The target is a MarR family transcriptional regulator from Pseudomonadota.

Target sequence: MLRVVARRYDEQLAQAGLKGTQYSLLSHLVVSSPVQPSLLAADMGLDASTLTRNLAVLADQGWVQMVPGDDGRSRRVLITDAGRAKRAEGLPYWKAAQQSLNQRLGEPDVAALHALLDRGFARLADDTPALAE

Starting nanobody, numbered sequentially: QVKLEESGGGLVQAGRSLRLSCAASEHLTGIALVGWFRQAPGKERESVAVIRSGVGIISYADSVKGRFTISRDNAKKTLYLQMNSLKPEDTAVYYCAARSFTIFAGFSWGQGTQVTVSS

The predicted pose of the binder on its target:
Amino acid sequence: MLRVVARRYDEQLAQAGLKGTQYSLLSHLVVSSPVQPSLLAADMGLDASTLTRNLAVLADQGWVQMVPGDDGRSRRVLITDAGRAKRAEGLPYWKAAQQSLNQRLGEPDVAALHALLDRGFARLADDTPALAE
Amino acid sequence: QVKLEESGGGLVQAGRSLRLSCAASEHLTGIALVGWFRQAPGKERESVAVIRSGVGIISYADSVKGRFTISRDNAKKTLYLQMNSLKPEDTAVYYCAARSFTIFAGFSWGQGTQVTVSS
Repeated sequence: MLRVVARRYDEQLAQAGLKGTQYSLLSHLVVSSPVQPSLLAADMGLDASTLTRNLAVLADQGWVQMVPGDDGRSRRVLITDAGRAKRAEGLPYWKAAQQSLNQRLGEPDVAALHALLDRGFARLADDTPALAE
Repeated sequence: QVKLEESGGGLVQAGRSLRLSCAASEHLTGIALVGWFRQAPGKERESVAVIRSGVGIISYADSVKGRFTISRDNAKKTLYLQMNSLKPEDTAVYYCAARSFTIFAGFSWGQGTQVTVSS
């Protein structure tokens, strides 16, 4: 299931020179950067090693960079102007992939799948309540 | 995809308070990130306050820390932003947004509610 879904996004986003994971990371960073890598990984449901490899590729393209945090202690991921432009280039292709998926599966089933995955991930990944800090 | 609708914006005098509400079509407890974002004229959209369910962390922009409080009512499927001590620089369209854990899902956005803070 997930590999078939990933292929659909990859096929569309290749027209902008992107993989689905790259588009998703850039899209999140447009609104969340600068952000600590650990928080970005949590938001995306990625382990640290997978995020590190994906960020290295984006940095090699000049789409992101690692910058010091405001306190100088931790590194943060910052999207560049080139990264914002590349995400904008990918947007129509991401929408096309999403629309194709909705058409093939039906919007109610796609919504149910996302809800189940989100609830399952939250139950498996976090023993601490969101408001515990 | 979750549908989001903001309300509670308006014109308010500096130093006063507003409370924004965001009604969701789905429960918010399973969503990886849910929060408030804003866009002032001519500026990029920025995060204001977010709940990160995966790590149990609430994050605020430095410019609003201590003045704004995000909260949610899971039974009502509603996200709130309490905005105290409002300043003219808080003037923006405020958006409710949610992001699922799946890497291929994007953000779902509301249509936005205007907040205007006068001197």

All structures and binding effects described here are computed; none were measured.

## Mutant 1

What verdict would you give V55→P for binding the target?

Prediction: Neutral; binding is flat. In CDR2, V55 only grazes target L39 and A42, while proline rests against A42. The rigid ring seems tolerated but adds little, so the starting design remains the parent.

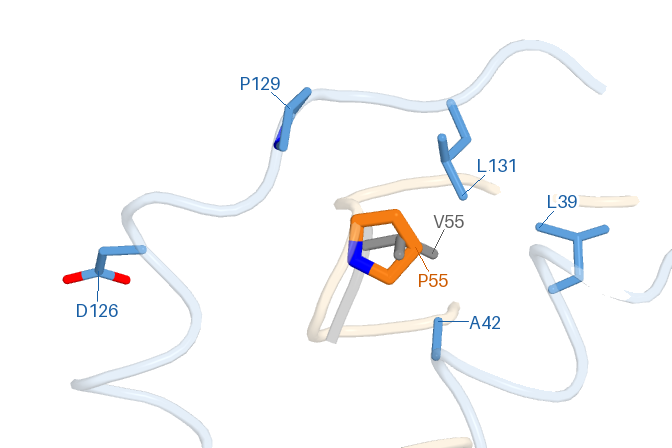
V55→P near target L39 and A42, with the old side chain gray, the new one orange and target residues blue. Here and below, any dashes link polar atoms that lie close in one sampled model; the text follows the consensus of the predictions, so the two can differ.

## Mutant 2

Is S53→G/G54→Q expected to be affinity-enhancing or affinity-reducing?

Prediction: Expected to be reducing. In the parent's CDR2, S53 has no steady partner and G54 brushes target D126. The mutant cannot be placed reliably, so its contacts offer no explanation. Moving the glycine may disturb the loop, but neither mutation can be singled out. Both are dropped.

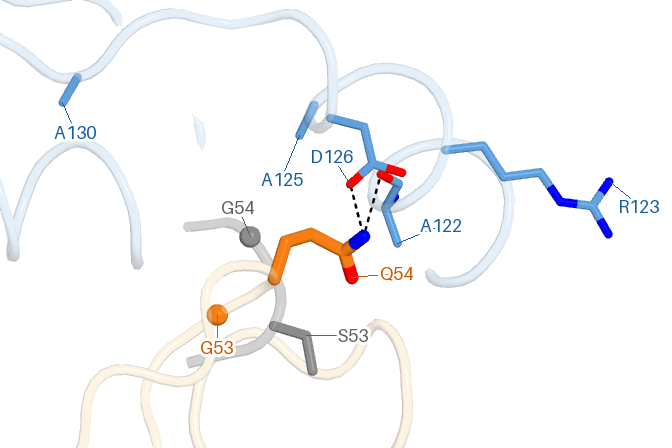
S53→G/G54→Q near target A122, A125 and D126.

## Mutant 3

Tag the F101→R mutant for binding: better, worse or tie.

Prediction: Better. In CDR3, F101 lies against target F121 and A122, and its backbone hydrogen-bonds to target D118. Arginine keeps that bond and the F121 contact, exchanging A122 for target G45. Its long, positive side chain may suit the acidic surroundings, although no salt bridge appears here. This mutant becomes the parent.

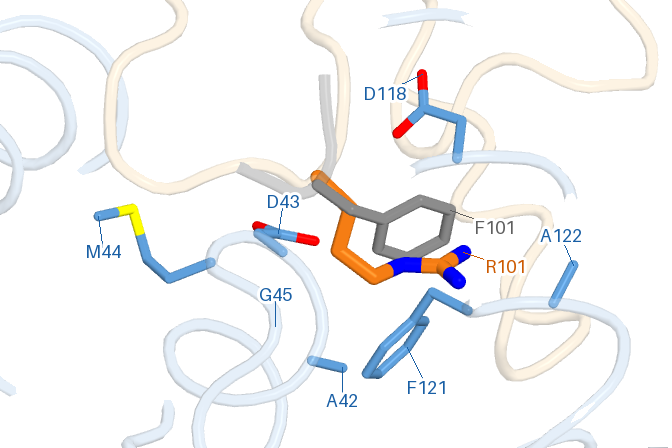
F101→R among target G45, D118, F121 and A122.

## Mutant 4

Should I expect R52→H to boost binding?

Prediction: No, expect a decline. R52 in CDR2 touches target L39 and forms a salt bridge with target D43. Histidine still touches both, but the bridge becomes a hydrogen bond. In this parent, the lost charge pairing may outweigh new contacts, including binder A32 with target D43 and binder I57 with target L39. R52 stays.

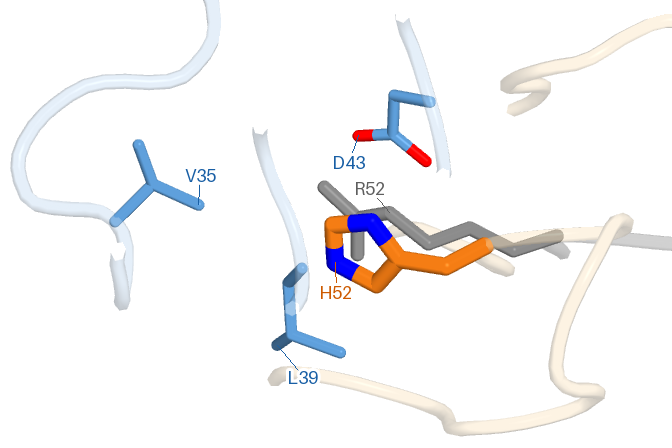
R52→H beside target L39 and D43.

## Mutant 5

Suppose G30→N/R99→K were present. Would the nanobody become a poorer binder?

Prediction: No, about as good as before. In CDR1, G30 scarcely reaches target D118, whereas asparagine packs against D118 and R119. In CDR3, lysine keeps R99's contact with target H28 but loses target M44 and the hydrogen bond to the target's D43 backbone. A gain and a loss may be cancelling. The parent is unchanged.

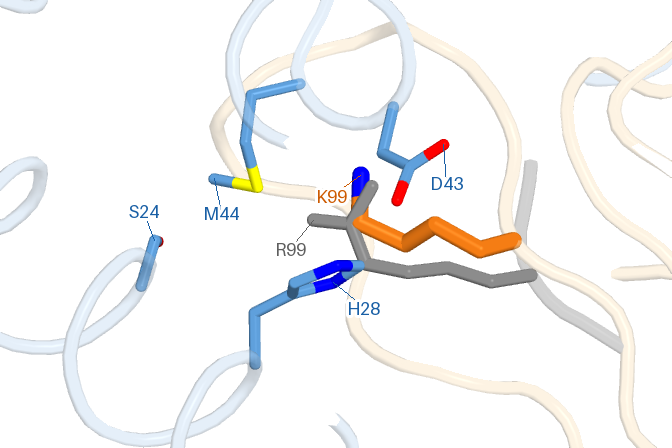
The R99→K mutation near target H28, D43 and M44.

## Mutant 6

How would you judge I57→V for binding the target?

Prediction: Neutral; binding holds level. Both side chains only skim target L39 from CDR2, so removing one carbon probably costs little. Binder I58 picks up target L131 without evident benefit, and I57 is retained.

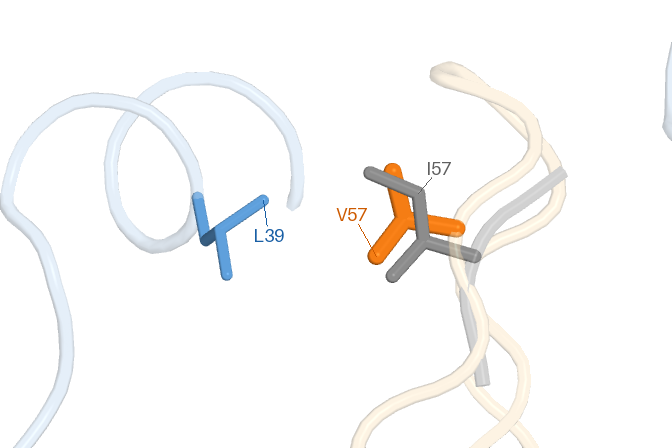
I57→V next to target L39.

## Mutant 7

Is G30→N alone expected to enhance or reduce affinity?

Prediction: Expected to enhance it. Asparagine again reaches target D118 and R119, offering a polar side chain to a charged patch. Binder S100 also gains a hydrogen bond to D118, while binder E26 moves against it despite their like charges. Since mutant 5 has the same parent, R99→K evidently cancels this benefit there. G30→N is carried forward.

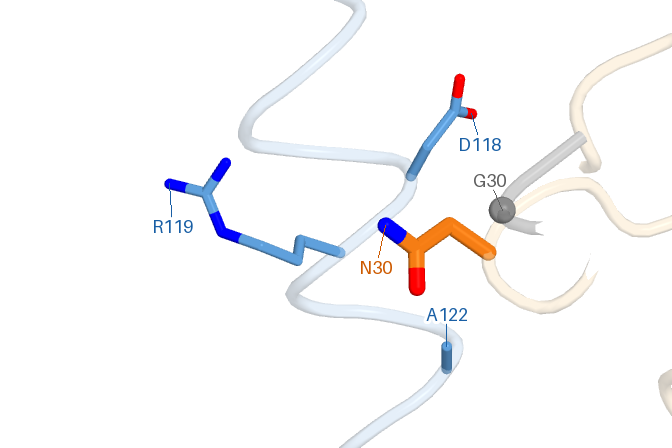
G30→N beside target D118, R119 and A122.

## Mutant 8

Is R101→G best tagged as better, worse or tie?

Prediction: Worse, by a wide margin. Arginine rests on target G45, whereas glycine makes only glancing contact with target H114 and D118. The nanobody shifts, binder N30 loses target D118, and binder R99 trades target M44 for F121. A large side chain at 101, whether phenylalanine or arginine, probably helps hold the pose. R101 stays.

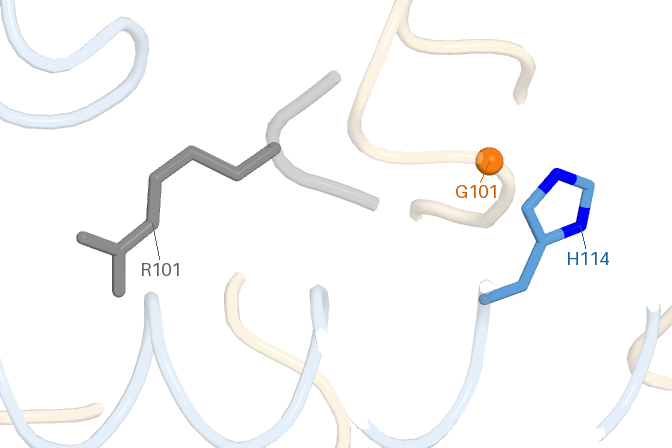
R101→G near target H114, with the old binder laid onto the new pose.

## Mutant 9

Should I expect a binding boost from S100→G?

Prediction: No, expect no change. Glycine gives up this CDR3 serine's hydrogen bond to target D118 and only brushes target D43 and D118. Binder E26 also leaves D118, so relief from repulsion might offset the missing bond. The parent keeps S100.

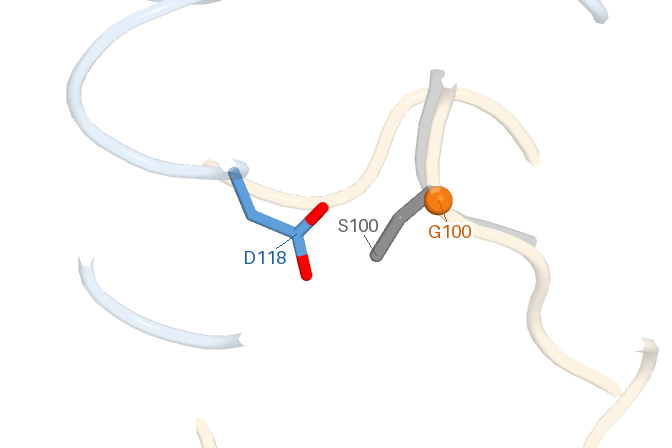
S100→G beside target D118.

## Mutant 10

Suppose R52→H were added now, with N30 in place. Would binding be poorer?

Prediction: Yes, poorer. The salt bridge to target D43 again becomes a hydrogen bond. Binder I57 gains target L39, but binder R101 loses target G45. N30 does not appear to compensate for the exchange, and the mutation is set aside.

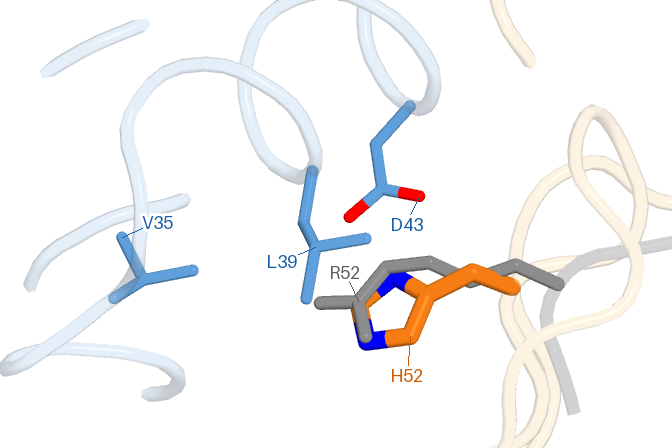
R52→H near target V35, L39 and D43.

## Mutant 11

What is your verdict on G56→S for binding?

Prediction: Neutral; binding is flat. G56 in CDR2 lightly touches target P129 and L131, and serine finds no steady partner. With nothing to bond to, its hydroxyl presumably adds little. The parent stands.

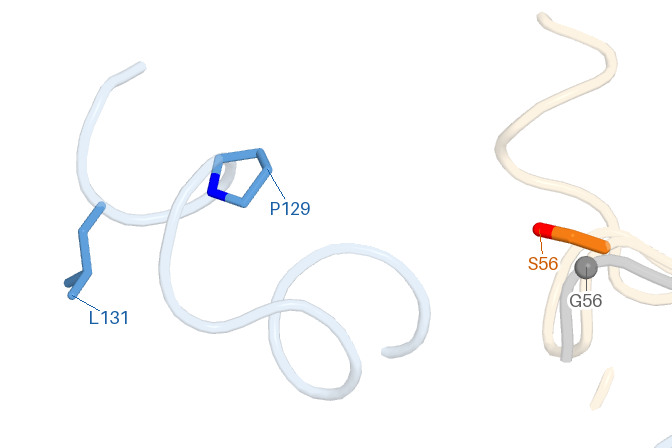
G56→S near target P129 and L131.

## Mutant 12

Would you expect I31→A/R52→H to enhance or reduce affinity?

Prediction: Expected to enhance it. Alanine removes I31's faint CDR1 contact with target D118, and H52 again hydrogen-bonds to target D43 in place of the salt bridge. Binder A32 gains target D43, binder I57 gains target L39, and binder E26 leaves the like-charged D118.

Mutant 10 has the same parent, so adding I31→A reverses the effect of R52→H alone. A smaller residue may let the loops settle differently, but the contacts do not clearly explain this, and I31→A is untested by itself. Both mutations enter the parent.

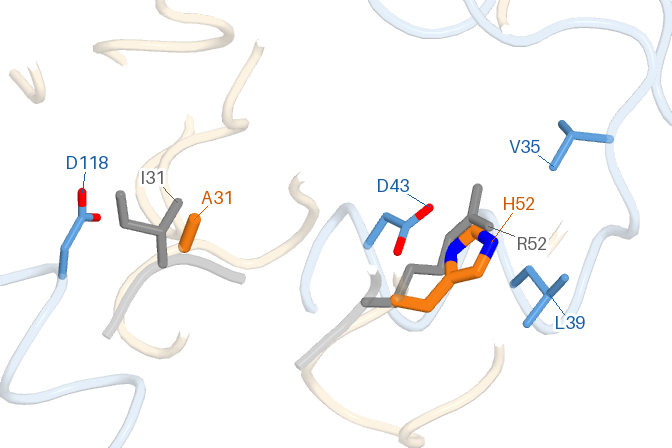
I31→A/R52→H with target L39, D43 and D118.

## Mutant 13

Tag the G54→R/R99→K mutant: better, worse or tie.

Prediction: Much worse. Where G54 has no steady partner, arginine forms a salt bridge with target D126. K99 touches target S27 and H28 but loses M44. The pose shifts, breaking framework links from binder E44 to target R84 and from binder S47 to target V31. Mutant 5 makes R99→K a suspect, though this pair cannot assign blame. Neither mutation is kept.

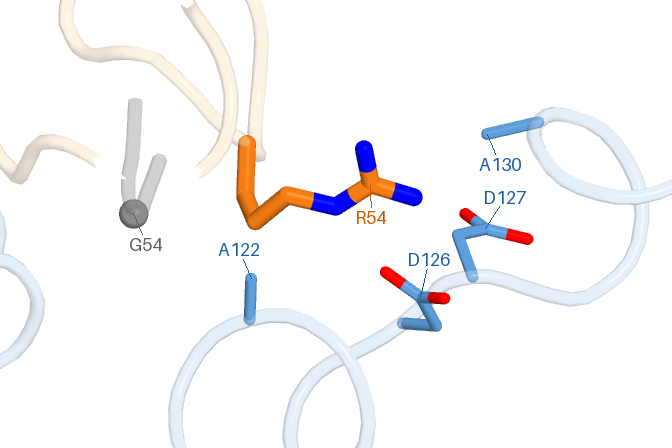
G54→R near target D126 and D127, with the old binder laid onto the new pose.

## Mutant 14

Should I expect G54→R/G56→S to boost binding?

Prediction: Yes, a boost is likely. Neither glycine has a steady partner in the parent. R54 now lies against target A42 and makes a backbone-to-backbone hydrogen bond with target T128, while S56 bonds to the backbone of target T128 and A130. Binder R101 gains a salt bridge with target D127.

CDR2 seems to secure the loop near the target's C-terminus. G56→S alone is neutral in an earlier parent and G54→R is never tested alone, so credit goes to the pair. Both are kept.

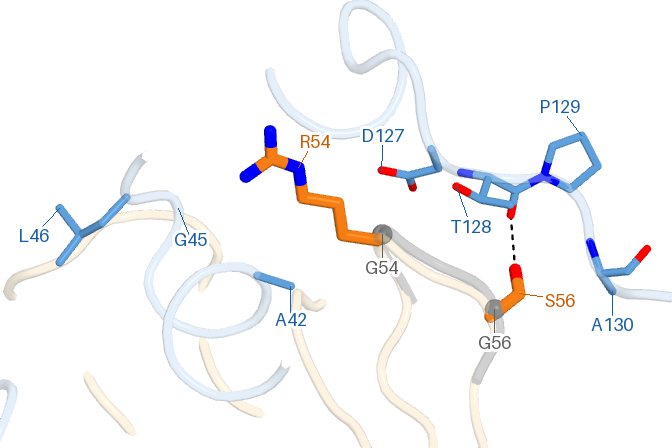
G54→R/G56→S with target A42, T128 and A130.

## Mutant 15

Suppose I103→E were present. Would the nanobody bind more poorly?

Prediction: No, about as well as before. I103 in CDR3 nestles against target T21, M44 and L46. Glutamate loses M44 and L46 but hydrogen-bonds to the T21 backbone, and the backbone bond to target S24 survives. Binder R101 loses its bridge to target D127. New polar contacts may balance these losses, and I103 is retained.

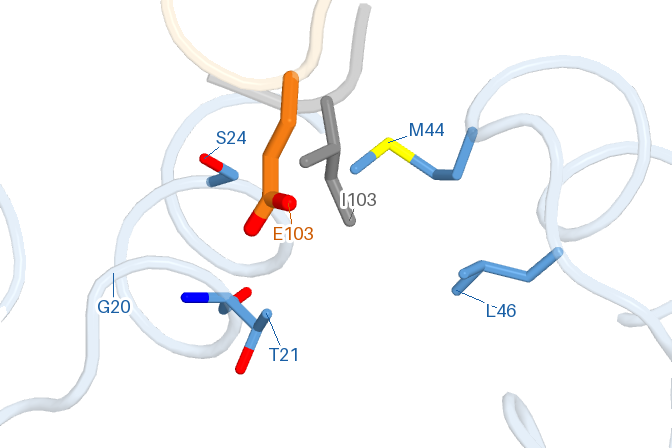
I103→E among target T21, S24, M44 and L46.

## What the target wants

The best design is mutant 14, carrying G30→N/I31→A/R52→H/G54→R/G56→S/F101→R. It is predicted to bind far better than the starting nanobody, with a confidently modelled interface.

Final sequence: QVKLEESGGGLVQAGRSLRLSCAASEHLTNAALVGWFRQAPGKERESVAVIHSRVSIISYADSVKGRFTISRDNAKKTLYLQMNSLKPEDTAVYYCAARSRTIFAGFSWGQGTQVTVSS

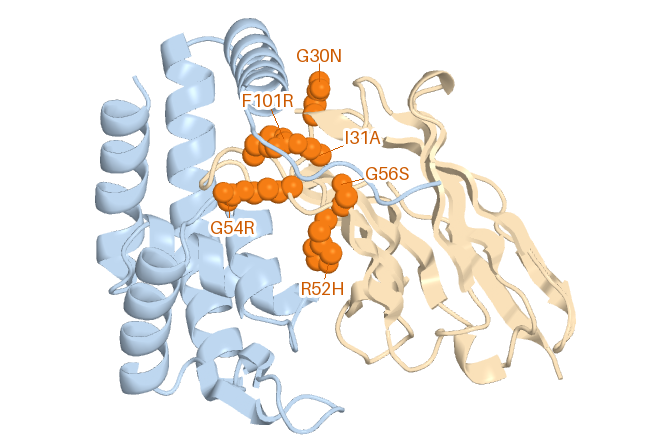
The final complex, with the target pale blue, the binder pale orange and side chains that differ from the start as orange spheres.

The predictions favor a CDR3 with arginine at 99, against target H28, D43 and M44, and a large side chain at 101, best of all arginine among those tried, near target D118, F121 and D127. Position 103 accepts isoleucine or glutamate. Binder F37, F107 and W109 cover target V31, and binder F104 meets target Y9, though these aromatics are never varied.

In CDR1, the predictions favor polar asparagine at 30 against target D118 and R119. In CDR2, they favor a hydrogen-bond donor at 52 for target D43, with histidine preferred only alongside A31, and R54 together with S56 along the target's T128–A130 backbone. The substitutions tried at 55, 57 and 100 make little difference.

They disfavor glycine at 101, lysine at 99, histidine at 52 while I31 remains, and the S53→G/G54→Q pair. A new salt bridge is no assurance of better predicted binding when the pose shifts and established contacts are lost.